The target is a bacterial chorismate dehydratase.

Target sequence: MAITVARIPYLGCEPFYYDMERRGIETRNMAPNLIASALLSGEIDSGPVPLADCARLEEGFQPLSGFCVALVSPTGASVLHTKVPINELKGLSIVIPEAASPLKSMLRILLTLKHQVDGVTFADSEDAGDSHDALLLVDNQALRRRRGVRGFPHKYDLGEEWREWTGLPFIYYRWMVRSDMGRRDAVILEDSLYVGQEDWLDNLYRMSGPRDDLLMLPKDVLEHIQSLRYYMGVPEQKAIDLFNEQMKSLEPEGKQ

Starting minibinder: MSEEKRKEIAEQIKEILEKLLEKVKEMSIGKNEFYLIIAHRRLNRMLAAIDEAMKEEDAFKKLRYMFWRFASTVKDDLGDIELYEKMKEVLKQ

Backbone model:
């Protein structure tokens, strides 16, 4: 039985998949917001899950070791573009694409707890019309528009917003796996992630060719990859703990 | 960079890596932390690359890059500011 893994078609995740074809691991391109549901339905065995969605995987799933994508410096991976300064967003609207919907939790934390901004509404791009006041871009879409979005003169890198405020990295994606995976398959998958990201990163200069579809020169690719960390160390575990605490502090007023 | 200079730098890297490997082994006693497992594997990989790095320029550049990437682990995960600073001095060469 082939191991089936979600693949986020995002530059920052490329290292994880480098060794998977060689091992016969099947990958399925998937938007980040769909991965937790695909795990729950049994469509895939493992994948990088947005941090906020990991709460949906408490039973029957576990972290795949400590593999993650952590935002450890300004990266351009998640950028809020606004028409007014962030502290003036009270009562205004933010468009969040479906793929970015798991980051709504991080946005609520930053708006409410860091910036003391309330009354912000969220809409997906299909419902926004022409009256939205801010736009969240993620992954390759954020990278492509890292120089700016016309009409939105303010930019807030969410990883930098988090790090500036907390002193900690932000855990963007965490690798999760079904708990009942056989031990041999689990070892194969873990080793593929390790070898893939190690070999890709050891050859970073060769792997950092231009990405014309993202408007990135080799130096842009290099800088982006260097802004990420691919396994959890001490700061990353603290960051998860803090995120969970902050999510609790936003309840129960957040609900119904 | 000359072959003699590459060998000098590679030997400095080797010495630092050996000290870090001892540190990781000590920190791993009674623990199964993933970041220590990764650090151990990375240190072994770099140490295994030393001999080729002394002989060949592309291998040296690869070793130096792996070493550079490891510096944040030394500071943030291993908490060894002294060796971290020594790593930065070697990398300035």
């Amino acid at each position: 039985m082939a191991i089936t893994v979600a693949r986020i078609p995002y530059l920052g995740c490329e290292p994880f998949y480098y060794d998977m074809e060689r091992r016969g691991i099947e990958t399925r391109n998937m938007a980040p917001n769909l991965i937790a549901s695909a795990l729950l339905s049994g469509e895939i065995d493992s994948g990088p899950v947005p941090l906020a969605d990991c709460a949906r995987l408490e039973e029957g799933f576990q972290p795949l070791s400590g593999f993650c994508v952590a935002l450890v410096s300004p990266t351009g991976a998640s950028v809020l573009h606004t028409k007014v300064p962030i502290n003036e967003l009270k009562g205004l609207s933010i468009v969040i694409p479906e793929a970015a919907s798991p980051l709504k939790s991080m946005l609520r934390i930053l708006l409410t707890l860091k910036h003391q901004v309330d009354g912000v509404t969220f809409a997906d791009s299909e419902d926004a019309g022409d009256s939205h006041d801010a736009l969240l871009l993620v992954d390759n879409q954020a990278l492509r528009r890292r120089r700016g979005v016309r009409g939105f003169p303010h930019k807030y890198d969410l990883g930098e917003e988090w790090r500036e405020w907390t002193g900690l990295p932000f855990i963007y994606y965490r690798w999760m796996v079904r708990s009942d995976m056989g031990r041999r398959d689990a070892v194969i998958l873990e080793d593929s992630l390790y070898v893939g990201q190690e070999d890709w990163l050891d050859n970073l200069y060769r792997m950092s060719g231009p990405r014309d579809d993202l408007l990135m020169l080799p130096k842009d690719v290099l800088e982006h990859i260097q802004s990420l960390r691919y396994y959890m160390g001490v700061p990353e575990q603290k960051a998860i703990d803090l995120f969970n605490e902050q999510m609790k502090s936003l309840e129960p007023e957040g609900k119904q | 960079m000359s072959e003699e200079k590459r060998k000098e730098i590679a030997e400095q890297i080797k010495e630092i890596l050996e000290k870090l490997l001892e540190k990781v082994k000590e920190m791993s006693i009674g623990k199964n932390e993933f970041y220590l497992i990764i650090a151990h594997r990375r240190l072994n990989r770099m140490l295994a690359a030393i001999d080729e790095a002394m002989k060949e320029e592309d291998a040296f550049k690869k070793l130096r890059y792996m070493f550079w990437r490891f510096a944040s682990t030394v500071k943030d995960d291993l908490g060894d500011i002294e060796l971290y600073e020594k790593m930065k001095e070697v990398l300035k060469q």

All structures and binding outcomes here are computed, not measured.

Trial 1 makes the binder mutations Y35E, T73V and D77R. Against the starting design, the variant is predicted to lose heavily on affinity. No reliable pose emerges, so only the old contacts offer clues. Tyr35 rests on the target's Gly233 and Val234, Thr73 hydrogen-bonds to its Tyr231, and Asp77 forms a salt bridge with its Arg229. Reversing that last charge plausibly turns attraction into repulsion, though any of the mutations could contribute.

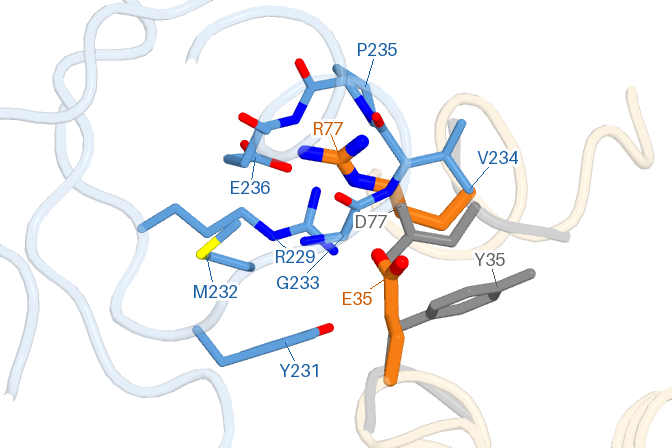
D77R and Y35E, laid onto the earlier pose near the target's Arg229 and Val234, with old side chains gray, new ones orange and target residues blue. Throughout, dashed lines are the polar contacts of just the one model drawn; the discussion ignores those that don't recur across predictions.

Trial 2 tries K62F, under which the modelled interface becomes weaker. Phe62 lies against the target's Asp202 as lysine does, but the binder's Met66 loses touch with that residue. An aromatic ring probably suits this acidic neighbor less well than a flexible, positive side chain.

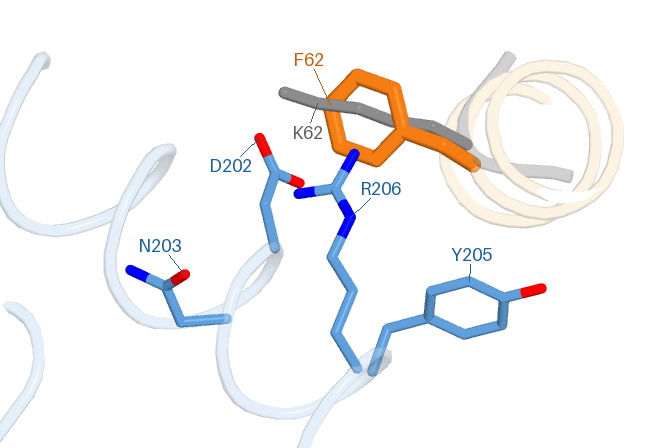
K62F beside the target's Asp202 and Tyr205.

Trial 3 combines R42K, K61E and Y65L. I expect this set to strengthen binding, and it becomes the best design so far. Lys42 gives up arginine's salt bridge to the target's Glu198 and hydrogen bond to Tyr231, while the binder's Arg45 picks up Glu198. Leu65 covers the target's Leu204 and Tyr205 with less bulk than tyrosine, and position 61 makes no lasting contact. The individual contributions cannot be separated.

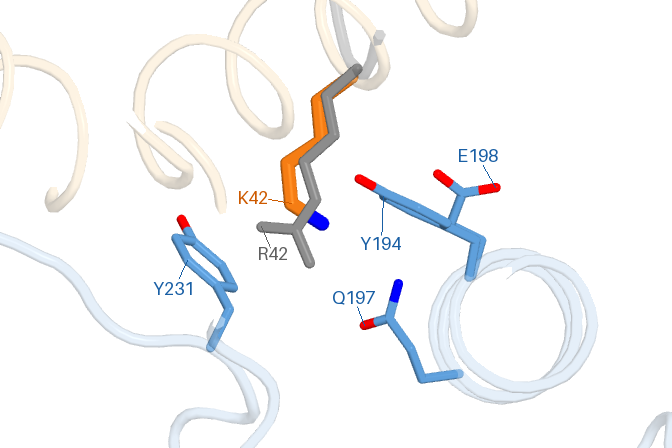
R42K near the target's Glu198 and Tyr231.

Trial 4 adds I13M and A49L. The variant wins on predicted affinity, so both are carried forward. Neither position, in the binder's first and second helices, holds a steady contact with the target before or after. Better packing within the binder is possible, but the contacts do not explain the gain.

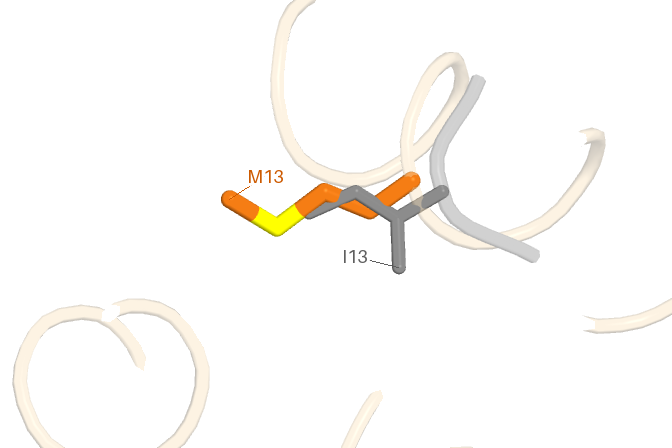
I13M, with no target residue close enough to draw.

Trial 5 tests D51E, which leaves the computed interface neither stronger nor weaker. The mutation keeps the charge at a second-helix position that does not engage the target. Asp51 stays.

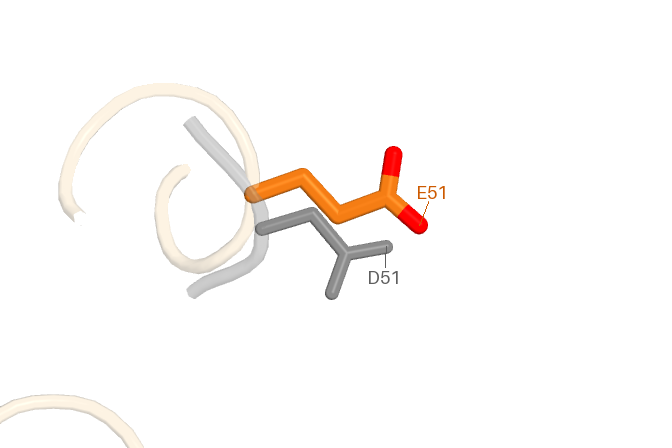
D51E, with no target residue within drawing range.

Trial 6 pairs M66D with D77F. The prediction is that they greatly weaken binding, and the model cannot place the variant with confidence. Met66 lies against the target's Asp202, where an aspartate would bring like charges together. Phe77 can supply neither Asp77's salt bridge to the target's Arg229 nor its hydrogen bond to the Val234 backbone. Either change could be costly.

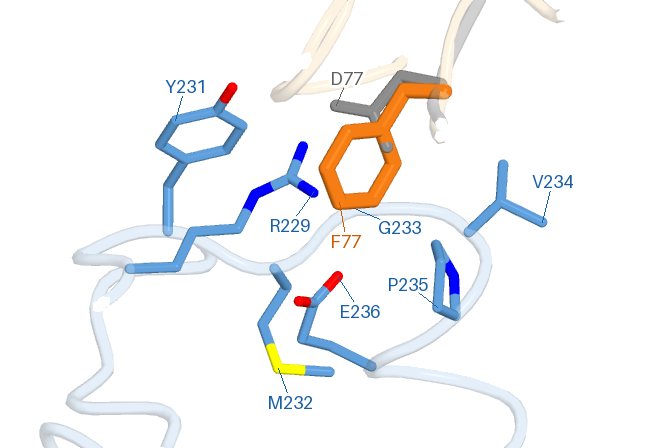
D77F, laid onto the earlier pose near the target's Arg229 and Val234.

Trial 7 introduces I38W and D76F. Against the best design so far, the variant roughly ties on predicted affinity and is not kept. Trp38 retains isoleucine's contact with the target's Tyr231 but loses Tyr194. Phe76 settles on the target's Pro235, which aspartate only grazes, and the binder's Lys42 gains a salt bridge to Asp202. Gains and losses may cancel.

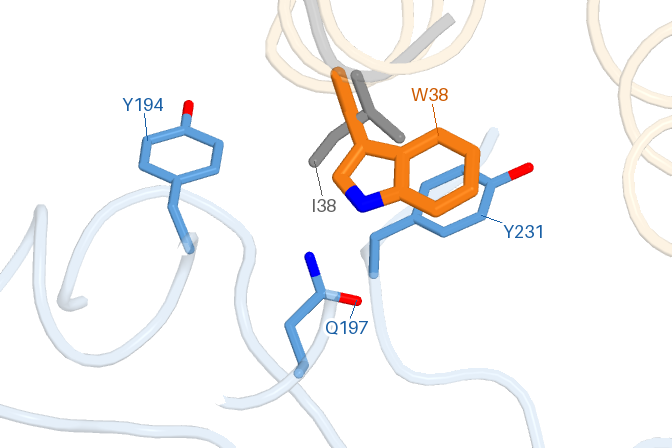
I38W beside the target's Tyr194 and Tyr231.

Trial 8 makes R41V, W68I and R69K. Under these mutations, the interface is expected to become much weaker, with no dependable pose. Arg41 normally lies on the target's Tyr194 and pairs with Glu198, while Trp68 and Arg69 both meet its Gln226, the arginine through a hydrogen bond. Valine removes the charge, isoleucine the broad ring and lysine some hydrogen-bonding reach, probably loosening both binding helices at once.

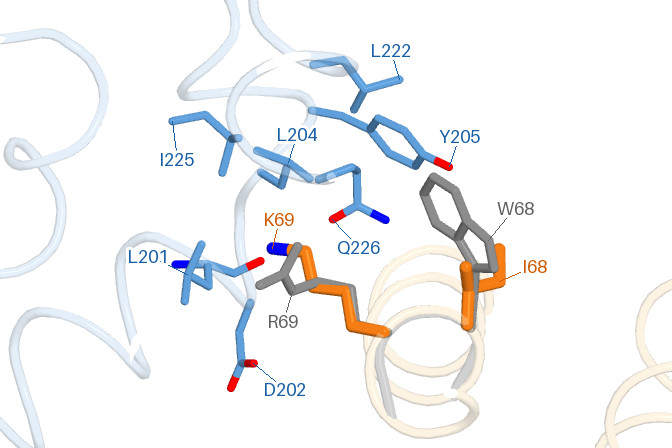
R69K and W68I, laid onto the earlier pose near the target's Leu201 and Gln226.

Trial 9 combines K42R, W68F and D77N. My reading of the model is that they sharply weaken binding. Arg42 regains the target's Glu198, but the binder's Arg41 loses its salt bridge there, and Phe68 still touches the target's Gln226. Neutral Asn77 only brushes the target's Arg229. Since asparagine is about the size of aspartate, the missing charge is a likely suspect, though it is not tested alone.

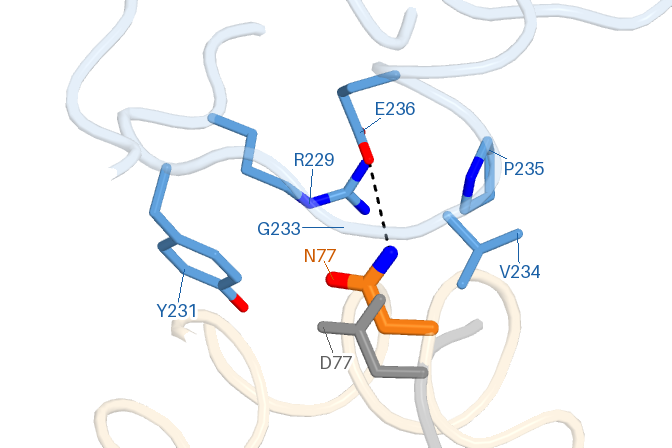
D77N near the target's Arg229 and Val234.

Trial 10 tests K42L alone. The variant loses by a wide margin on predicted affinity. Lys42 merely skims the target's Tyr231, whereas leucine presses against Glu198, and the binder's Leu65 slips off the target's Leu204. Setting a greasy group beside a carboxylate while removing a nearby positive charge may explain why such a lightly engaged position matters.

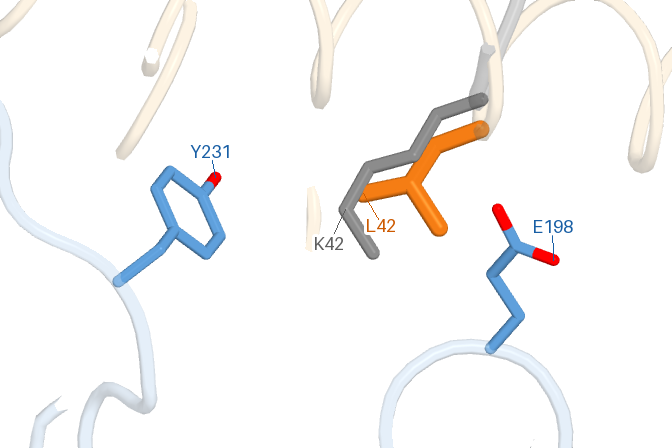
K42L beside the target's Glu198 and Tyr231.

Trial 11 brings together K25E, D51E and L65Y, under which the modelled interface becomes far weaker. Only position 65 touches the target, where tyrosine keeps Leu204 but trades Tyr205 for Gln226. D51E makes little difference alone, so suspicion falls on the bulkier ring or on K25E, which adds negative charge to a binder facing an acidic patch.

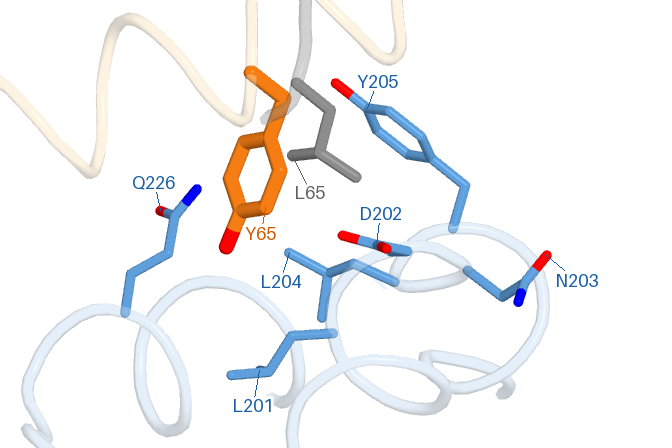
L65Y among the target's Leu204, Tyr205 and Gln226.

Trial 12 pairs F34A with R41K. I expect them to weaken binding severely. Phe34 spreads across the target's Ser65, Gly66, Phe67, Tyr194 and Tyr231, while alanine barely reaches Ser65. Lys41 stays on the target's Tyr194 but drops the salt bridge to Glu198. Emptying the space among those aromatic rings probably accounts for part of the loss.

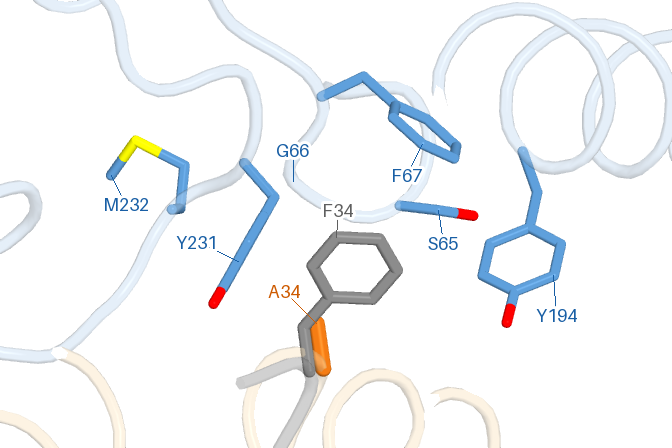
F34A facing the target's Phe67, Tyr194 and Tyr231.

Trial 13 makes F34L, R45S and D77I. Against the best design so far, the variant loses on computed affinity. Leu34 keeps much of phenylalanine's footprint but misses the target's Ser65 and Tyr194. Ser45 abandons arginine's salt bridges to the target's Glu198, Asp199 and Asp202, and Ile77 touches Arg229 without pairing with it. The binder's Arg41 and Lys42 form new bridges to Asp199 and Glu198, respectively, perhaps cushioning the loss.

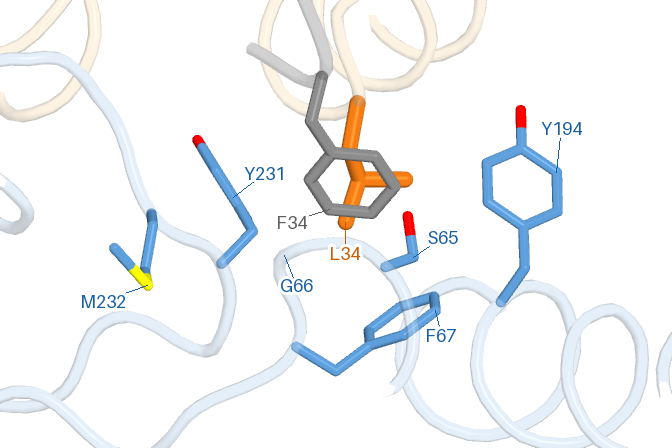
F34L near the target's Gly66, Phe67 and Tyr231.

Trial 14 tries Y35E, M66Y and R69V. Under this set, the interface is predicted to become much weaker, and no trustworthy pose is found. Glu35 puts a charge where tyrosine meets the target's nonpolar Val234, and Tyr66 adds bulk by its Asp202. Val69 cannot make arginine's hydrogen bond to the target's Gln226. Any of these could disrupt the fit.

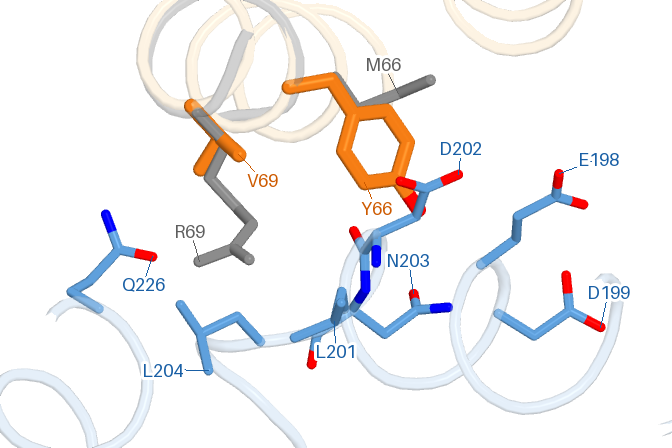
R69V and M66Y, laid onto the earlier pose near the target's Leu201, Asp202 and Gln226.

Trial 15 tests L83E. The prediction is that it strengthens binding, making this the best design so far. Position 83, in the binder's fourth helix, has no steady target contact with either side chain, and the binder's Thr73 even loses its hydrogen bond to the target's Tyr231. The contacts leave this gain unexplained.

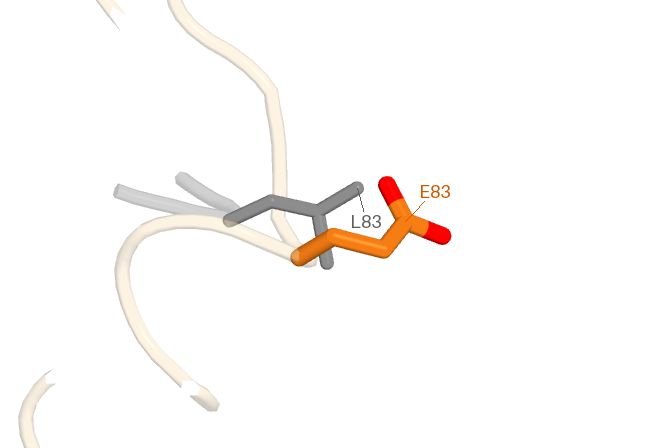
L83E, with no target residue near enough to show.

Trial 16 pairs Y35L with R41K. The variant falls far behind on predicted affinity. Leu35 keeps the target's Tyr231 and Gly233 but no longer reaches Val234. Lys41 again fails to bridge to the target's Glu198, and the binder's Arg45 loses that bridge too, although Arg69 gains it. The smaller side chains seem unable to preserve the second helix's arrangement on the target.

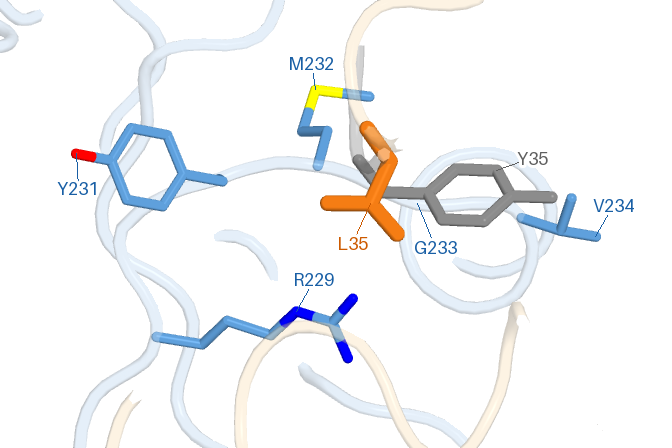
Y35L beside the target's Tyr231, Gly233 and Val234.

Trial 17 combines E11K, L43T and L65Y, under which the computed interface becomes weaker. Positions 11 and 43 do not engage the target. Tyr65 keeps the target's Leu204 and Tyr205 and adds Leu222, but the binder's Arg69 lets go of Gln226. The ring may disturb its neighbors, or the other mutations may unsettle the binder's fold.

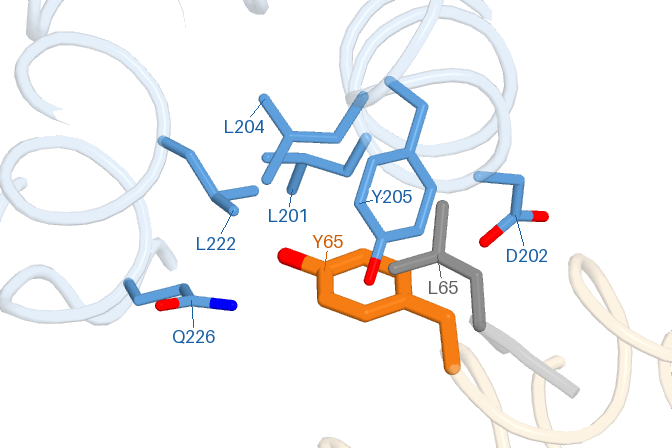
L65Y among the target's Leu204, Tyr205 and Leu222.

The best design overall comes from trial 15 and carries I13M, R42K, A49L, K61E, Y65L and L83E. It has a confidently modelled interface and is predicted to bind far better than the starting design.

Final minibinder: MSEEKRKEIAEQMKEILEKLLEKVKEMSIGKNEFYLIIAHRKLNRMLALIDEAMKEEDAFEKLRLMFWRFASTVKDDLGDIEEYEKMKEVLKQ

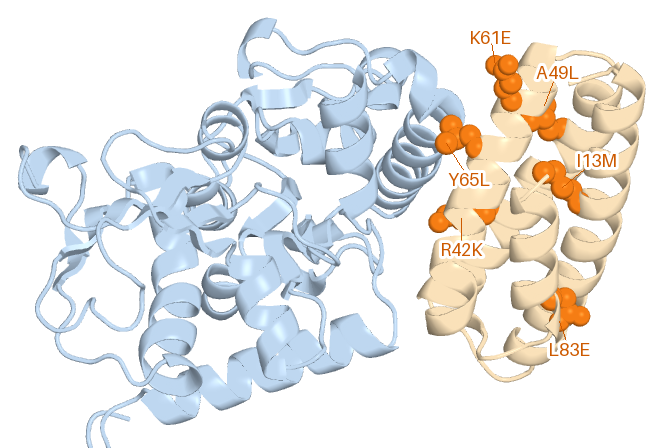
The final complex, with the target pale blue, the binder pale orange and side chains that differ from the start as orange spheres.

The predictions favor a binder whose second helix lays large nonpolar side chains on the target's aromatic patch: Phe34 against Phe67, Tyr194 and Tyr231, supported by Ile37 and Ile38, with Tyr35 reaching Val234. The target's acidic Glu198, Asp199 and Asp202 call for positive partners, chiefly Arg41 and Arg45, with Lys42 and Lys62 nearby.

On the binder's third helix, they favor a compact Leu65 against the target's Leu204 and Tyr205, a flexible Met66 by Asp202, Trp68 and Arg69 at Gln226, and a negative Asp77 opposite Arg229. Most of these preferences are inferred from mutations made in groups, and positions away from the interface can also help.

The clearest things to avoid are leucine at binder position 42 and phenylalanine at 62, each unfavorable on its own. The predictions also discourage shrinking Phe34 or Tyr35, replacing Arg41 or Arg69, and removing the negative charge at position 77.